The target was Replication protein from Enterobacterales, with this sequence: MIYSANFQKWGDEGDLKTAKWMFGRVKKLNPSALEPTWYDWANDIRLMRQIDGRTHEQICALFDWANKDSFWHQNILSPRKLRKHFDELIVRSQKPKDEPKVQVDTVERDSAFSRLIGSRSKPQNRIEEIALELAGKTGIRRMSEFSGRQAWNSIWKQATEMSQEAQQ

The starting minibinder had this sequence: MSAAEKRFAFTMRGLIVYPQLLDVRDNTDSELTRKTAKGIINFLLSVLSSPDMDDDDFEDKMKEILLNAKDLRAEDREERRRRHQ

Backbone model:
């Protein structure tokens, strides 16, 4: 058992290995990601095991799914976030994925980012309405420029898909 | 159980654990154990004195505190047992 001087427990060696594995995945998505405080990350994994009843295998599997998901990979960037959304992510991970056939207009996407996020203009169509709502939930304005742009690209794709589903 | 009933139950559990943490702090021969007991006590008092804390956040923090206290007491009992062999 590892302890910090401020009374926080660090978990076991498996929790630390899982934390480092998670950061490796985060860094692949964002090479500028800052190294976390390892004892905070290991402790959050410990809490998932010892309070929430998860195994290291369940934690890694769900994080891997979220890290690869077109929407969730921008939101689940730490064990704390994984823990907060664990039950929702389990449900999402078990649903059949739609076919990856949505074509997005990248010019419109980038223009909408500048207008809606940069200049705070009102949305002009259904895709922009959905995208702005999702952006609010994701906290895009608090992200770095790199992470914010990647999050918007994923949000725009999701908004395009949701707009097409609503027309069916 | 209502959120108020849960908050009361966790408060009572914290008040039960508090003297147990004081006993560890005051009677351990281990400096690490003493510092850990002090830290858990400070965390517990901080949470119990935060009336504006969200109910879900309160419950989550109290669960962590109770887990840490349980583990500390188990380690203290094991350490004392080894000293008296």
């Amino acid at each position: 058992m590892i302890y910090s001087a401020n009374f926080q427990k660090w978990g076991d060696e498996g929790d630390l290995k899982t934390a480092k594995w998670m950061f490796g995945r985060v860094k692949k998505l964002n090479p500028s990601a800052l190294e976390p405080t390892w004892y905070d990350w290991a402790n959050d994994i410990r809490l998932m095991r010892q309070i929430d009843g998860r195994t290291h295998e369940q934690i890694c599997a769900l994080f891997d799914w979220a890290n690869k998901d077109s929407f969730w990979h921008q939101n689940i960037l730490s064990p704390r976030k994984l823990r907060k959304h664990f039950d929702e992510l389990i449900v999402r991970s078990q649903k059949p994925k739609d076919e990856p056939k949505v074509q997005v207009d990248t010019v419109e996407r980038d223009s909408a980012f500048s207008r809606l996020i940069g200049s705070r203009s009102k949305p002009q169509n259904r895709i922009e309405e959905i995208a702005l709502e999702l952006a609010g939930k994701t906290g895009i304005r608090r992200m770095s420029e790199f992470s914010g742009r990647q999050a918007w690209n994923s949000i725009w794709k999701q908004a395009t898909e949701m707009s097409q589903e609503a027309q069916q | 159980m209502s959120a108020a009933e849960k908050r009361f139950a966790f408060t009572m559990r914290g008040l039960i654990v508090y003297p147990q943490l004081l006993d560890v702090r005051d009677n351990t021969d281990s400096e690490l154990t003493r510092k850990t007991a002090k830290g858990i006590i400070n965390f517990l008092l901080s949470v119990l004195s935060s009336p504006d804390m969200d109910d879900d956040d309160f419950e989550d923090k109290m669960k962590e505190i109770l887990l840490n206290a349980k583990d500390l007491r188990a380690e203290d009992r094991e350490e004392r047992r080894r000293r008296h062999q």

All structures and binding effects here were computed rather than measured, and they could be mistaken.

The first mutant changed the binder by L32I, T36V, F43Q and D71E. On helix 2, L32 and T36 had rested against target Y3, while F43 had no regular partner. On helix 3, D71 had formed a salt bridge with target R46. In the prediction, this mutant seemed to bind far more strongly than the start, and it became the parent sequence. I32 stayed on target Y3, V36 touched target Y3, F7 and W10, and Q43 met target Q8. E71 kept the bridge and added a hydrogen bond to target W10. Valine probably suited the aromatic rings better than polar threonine, and glutamate offered extra reach.

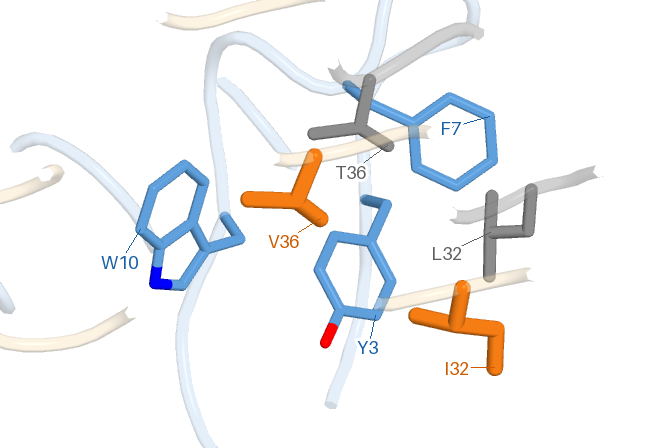
Binder changes T36V and L32I appear with old side chains in gray, new ones in orange, and target Y3, F7 and W10 in blue. Dashes in these pictures mark polar contacts in a single prediction; the text follows the consensus of the predictions, so the two can differ.

Next came V17A in helix 1 and D29K in a loop, neither at a position that steadily touched the target. As a result, predicted affinity fell sharply, and the parent sequence stayed. The new residues found no lasting partners either, though binder E71 traded its hydrogen bond to target W10 for one to target Q50. The contacts did not clearly explain the drop; perhaps the binder's own fold suffered.

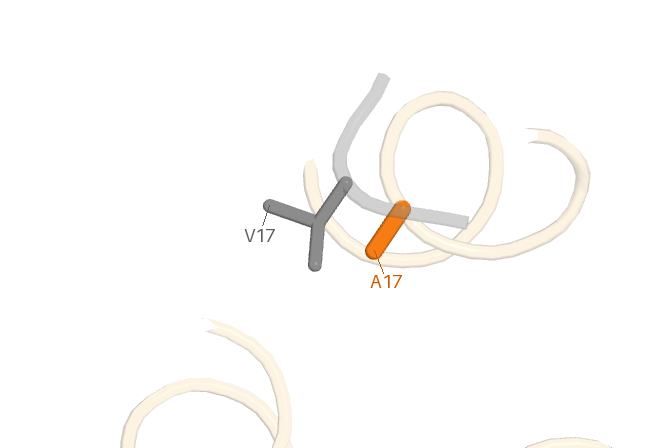
Binder change V17A is shown, with no target residue near enough to draw.

The next mutant combined K35R, G39Q, Q43F and E71P. K35 had leaned on target F7, Q43 and the backbone of G39 had engaged target Q8, and E71 had held target W10 and R46. Modelled binding strength seemed far lower than for the parent sequence, and no reliable binding arrangement emerged. Proline may have distorted helix 3, or glutamine may have crowded the space that glycine left open.

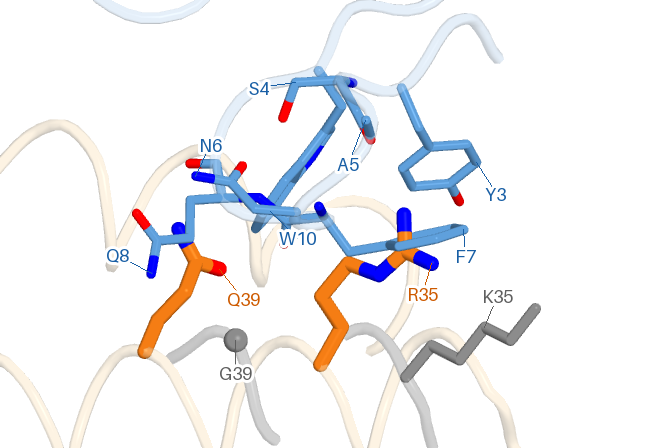
Binder changes G39Q and K35R are overlaid on the parent pose near target Y3, F7, Q8 and W10.

Then came I32M, E64T, L67M and E71Q. I32 had touched target Y3, E64 target N43 and L47, L67 target Q50 and I51, and E71 target W10 and R46. Per the model, binding moved steeply downward, and the binder could not be placed with confidence. Removing two acids that faced a positively charged region was one plausible cause.

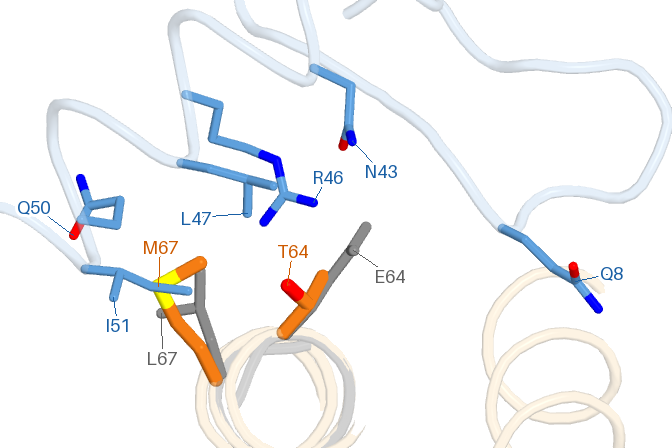
Binder changes E64T and L67M are overlaid on the parent pose near target N43, L47, Q50 and I51.

I32L and Q43F restored two starting residues, where isoleucine had contacted target Y3 and glutamine target Q8. Applied to the parent sequence, they yielded a tighter predicted binder, which became the new parent sequence. L32 reached target F7 as well as Y3, and F43 lay against target Q8. Binder N68 gained a hydrogen bond to the backbone of target Q8, and binder E71 settled against target W10. Together the two changes may have seated both helices more snugly.

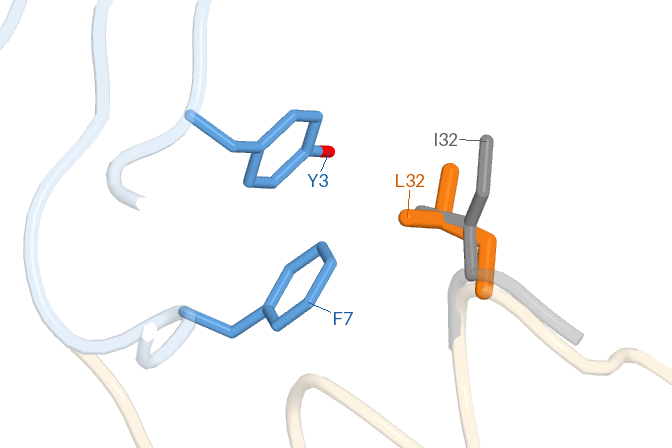
Binder change I32L is shown beside target Y3 and F7.

On that background came L32R, V36A, N42S and N68L. L32 and V36 had covered the target's aromatic patch, N42 had grazed target Q8, and N68 had linked target Q8, W10 and R46. This mutant seemed, by computation, to bind far less strongly than the parent sequence, and its position was uncertain. It probably gave up both nonpolar coverage and the hydrogen bonds of N68, which a leucine side chain cannot make.

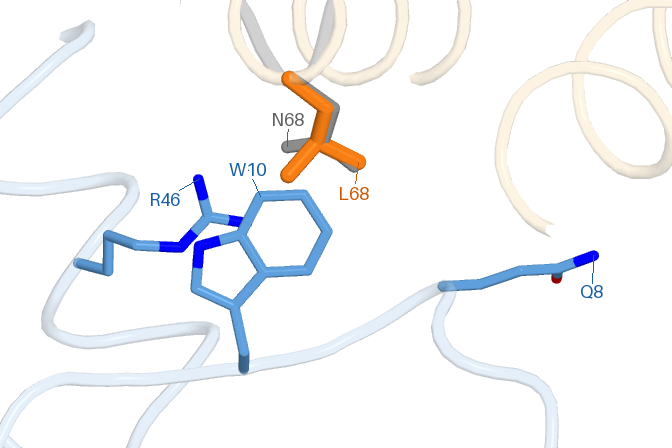
Binder change N68L is overlaid on the parent pose near target Q8, W10 and R46.

Another mutant carried G39P, K63Y, L67F and E71Q. The G39 backbone had hydrogen-bonded to target Q8, K63 had brushed target I51, L67 had rested on target Q50 and I51, and E71 had held target W10 and R46. With these changes, expected affinity decreased greatly, leaving no dependable structure of the complex. Proline within helix 2, bulky rings and a lost charge were all possible causes.

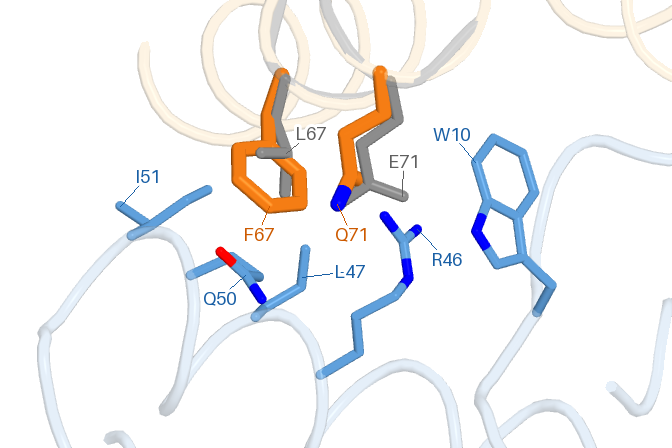
Binder changes L67F and E71Q are overlaid on the parent pose near target W10, R46, Q50 and I51.

K35G and E64M followed. K35 had lain against target F7, while E64 had formed a salt bridge with target K9, hydrogen-bonded to target N43 and touched target L47. Predicted binding strength was far below that of the parent sequence, with no convincing placement. Methionine presumably could not replace the acid's polar bonds, and glycine may have loosened helix 2.

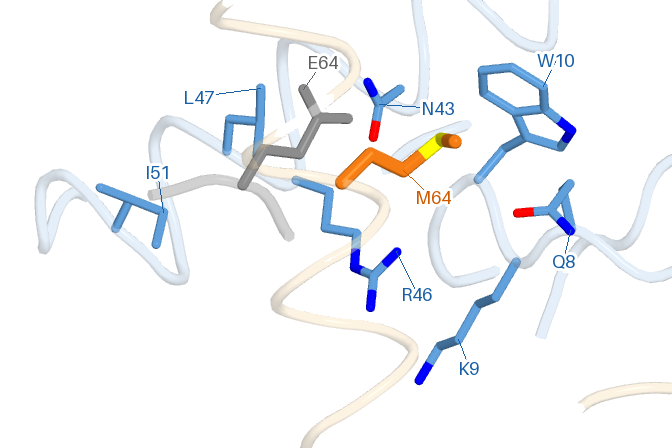
Binder change E64M is shown with target K9, N43 and L47.

The next pair was I40L and E71I. I40 had just reached target W10, and E71 had bonded to target W10 and R46. In the model, binding moved far downward. The binder shifted, L40 had no regular partner, I71 only skimmed target R46 and Q50, and binder N68 lost its bond to the target Q8 backbone. A nonpolar side chain at position 71 likely left the target's hydrogen-bond donors without a partner.

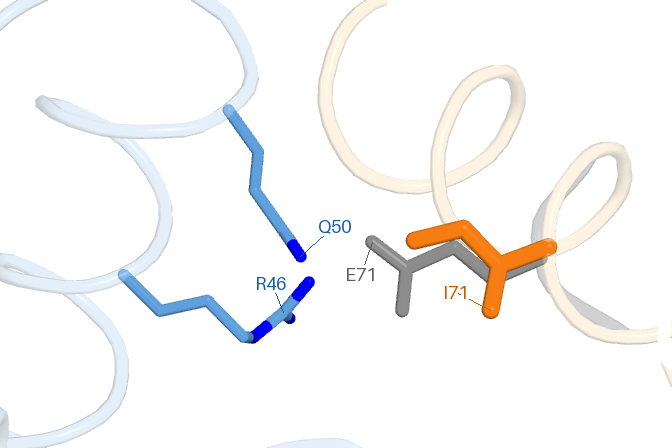
Binder change E71I is shown near target R46 and Q50, with the old binder laid onto the new pose.

L32M and E64F replaced the leucine on target Y3 and F7 and the glutamate on target K9, N43 and L47. They yielded a much looser predicted binder, whose docking remained unresolved. A phenyl ring might suit target L47, but it has no charge or hydrogen-bonding group for that residue's polar neighbours.

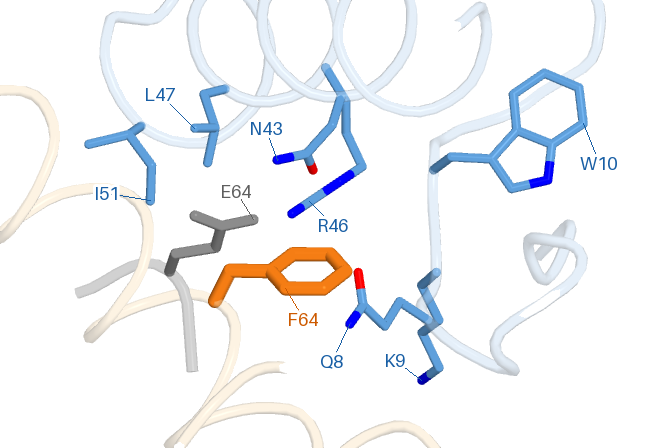
Binder change E64F is shown with target K9, N43 and L47.

F43Y and K63V altered one residue lying on target Q8 and another lightly touching target I51. The mutant seemed, in the prediction, to bind about as strongly as the parent sequence, which was retained. Y43 kept its contact with target Q8, and V63 sat more firmly on target I51. Binder I40 drew against target W10 as binder E71 eased off it. These small exchanges may have cancelled out.

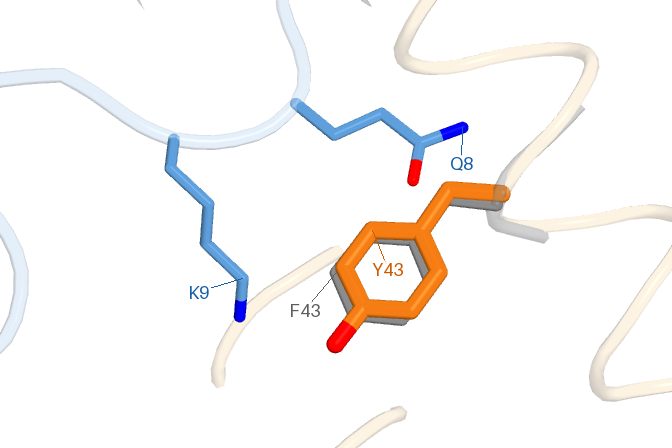
Binder change F43Y is shown beside target Q8 and K9.

Then came K35S, V36T, N68S and E71Y. K35 and V36 had contacted the target's aromatic patch, and N68 and E71 had shared target W10 and R46. As a result, computed affinity dropped heavily, and no trustworthy arrangement was found. The serines were perhaps too short, threonine too polar, and tyrosine a poor substitute for an acid.

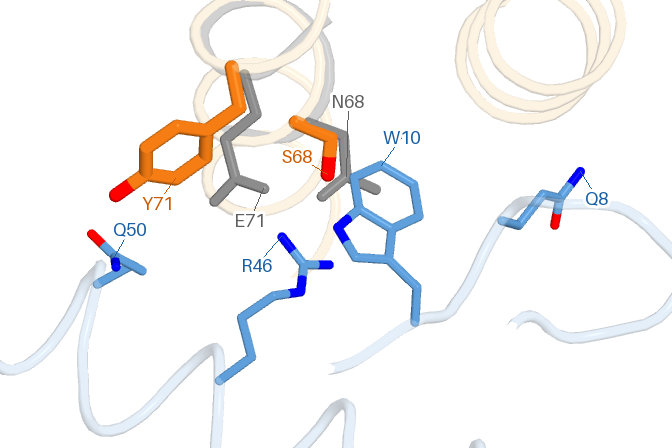
Binder changes E71Y and N68S are overlaid on the parent pose near target Q8, W10, R46 and Q50.

K35F and N68D replaced the lysine on target F7 and the asparagine linking target Q8, W10 and R46. Modelled binding strength seemed much lower than for the parent sequence, and the new contacts could not be assigned. Aspartate lacks asparagine's hydrogen-bond donor, which may have mattered, although the added ring could also have fitted poorly.

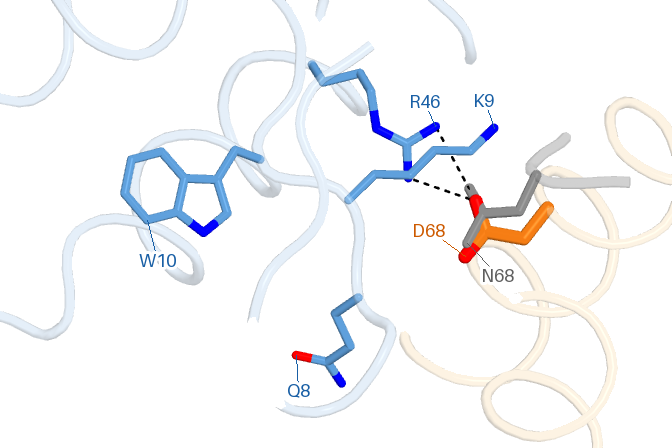
Binder change N68D is shown with target Q8, K9, W10 and R46.

N68D was also combined with K6R, D60E and R83A. Of these binder positions, only 68 had steadily touched the target, at Q8, W10 and R46. Per the model, binding moved sharply downward. D68 stayed on target W10 and formed a salt bridge with target R46, and E60 formed one with target R80. The bond to the target Q8 backbone vanished, however, and binder E71 fitted less closely against target W10. Apparently, extra salt bridges did not make up for the amide's bonding pattern, though the other changes may have contributed.

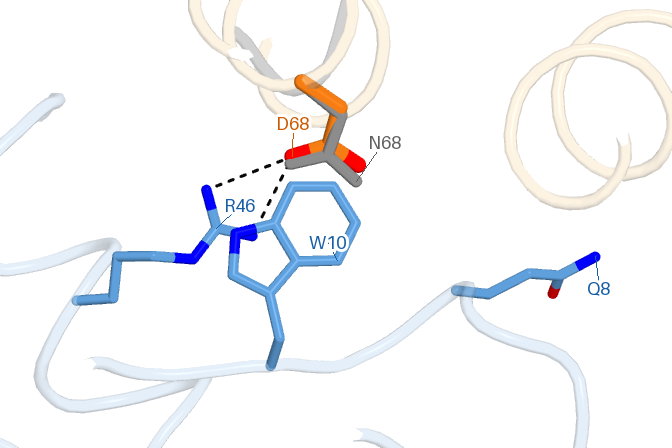
Binder change N68D is shown with target Q8, W10 and R46.

L32Y and I40L changed the residue on target Y3 and F7 and the one grazing target W10. Applied to the parent sequence, they yielded a far weaker predicted binder. Y32 still met both rings, but the binder moved, and target Q8 lost its contact with binder F43 and its hydrogen bonds with binder G39 and N68. The larger tyrosine may have displaced helix 2. Since I40L had accompanied a shift before, it too was a suspect.

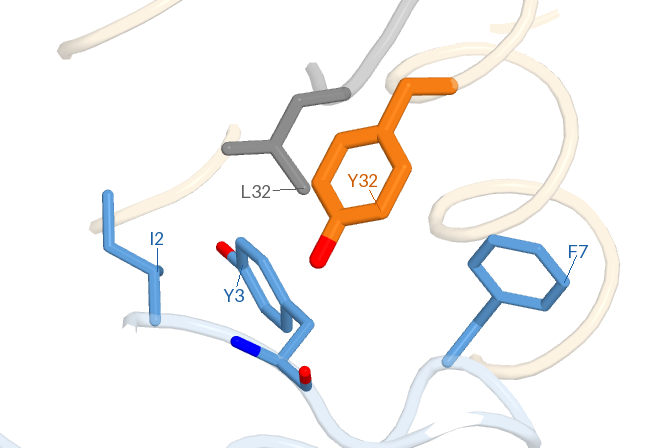
Binder change L32Y is shown beside target I2, Y3 and F7.

Another mutant carried L32I, F43V, E64L and N68S. L32 had touched target Y3 and F7, F43 target Q8, E64 target K9, N43 and L47, and N68 target Q8, W10 and R46. It was predicted to bind far less strongly than the parent sequence and had no well-defined position. Lost polar bonds on helix 3 offered a likely explanation.

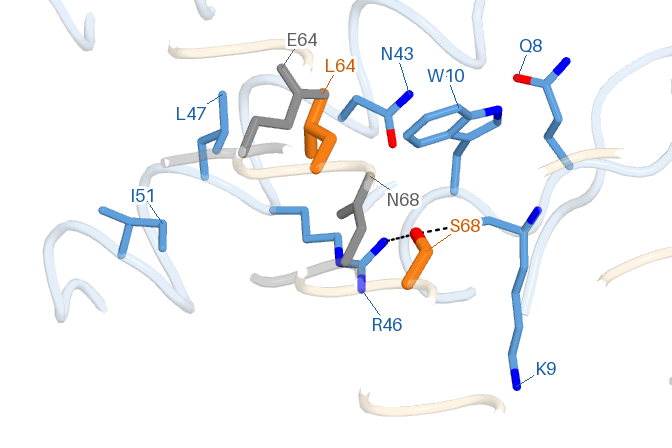
Binder changes E64L and N68S are shown with target Q8, K9, W10, N43, R46 and L47.

L32H, K35A, I40L and E64R came together. L32, K35 and, faintly, I40 had touched the target's aromatic patch, while E64 had paired with target K9. With these changes, expected affinity decreased steeply, and the complex could not be modelled confidently. Arginine may have been repelled by target K9, while histidine and alanine probably covered the rings less well.

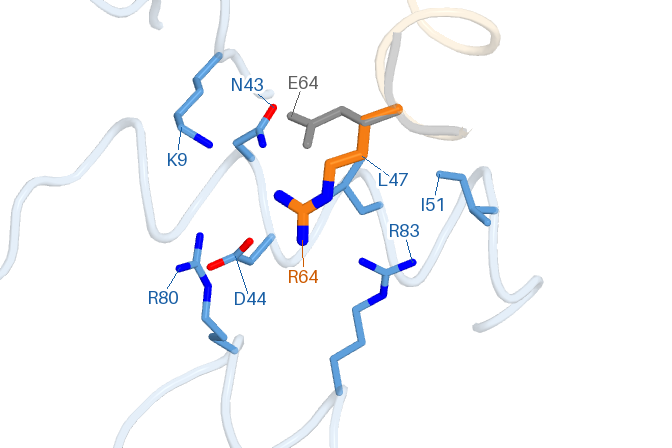
Binder change E64R is overlaid on the parent pose near target K9, N43, L47, R80 and R83.

The best design overall was the parent sequence established by I32L and Q43F: MSAAEKRFAFTMRGLIVYPQLLDVRDNTDSELTRKVAKGIINFLLSVLSSPDMDDDDFEDKMKEILLNAKELRAEDREERRRRHQ

It differed from the start only by T36V and D71E, and it was predicted to bind far more strongly, with a confidently modelled interface. Those two changes shared the credit, because neither was tested alone.

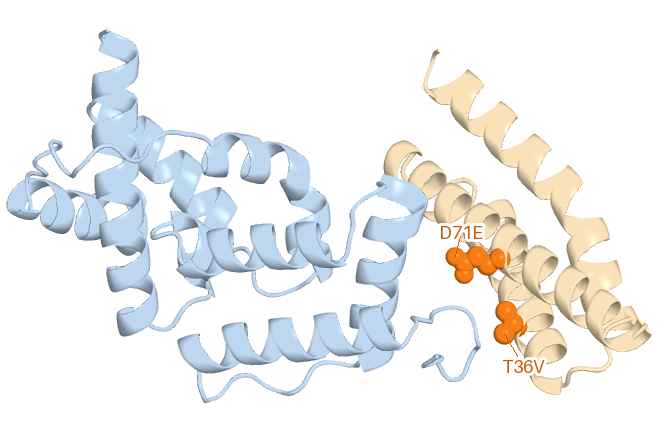
The final complex is shown with the target in pale blue, the binder in pale orange, and side chains that differ from the start as orange spheres.

For this target, the predictions favored a largely nonpolar face on binder helix 2. Leucine at 32 and valine at 36 covered the patch formed by target Y3, F7 and W10, helped by the long side chain of K35. Glycine at 39 left its backbone accessible to target Q8, and phenylalanine or tyrosine at 43 lay against the same residue.

On binder helix 3, they favored well-placed polar groups: glutamate at 64 for target K9 and N43, asparagine at 68 for target R46 and the Q8 backbone, and glutamate at 71 for target W10 and R46. Leucine at 67 covered target Q50 and I51, while position 63 accepted lysine or valine.

The predictions disfavored mutants that replaced binder E64, N68 or E71, put proline in a contact helix, placed a charged or aromatic residue at 32, or carried I40L. Even changes away from the interface could be costly. Because the changes always came in groups, each of these warnings about a single position remained an inference.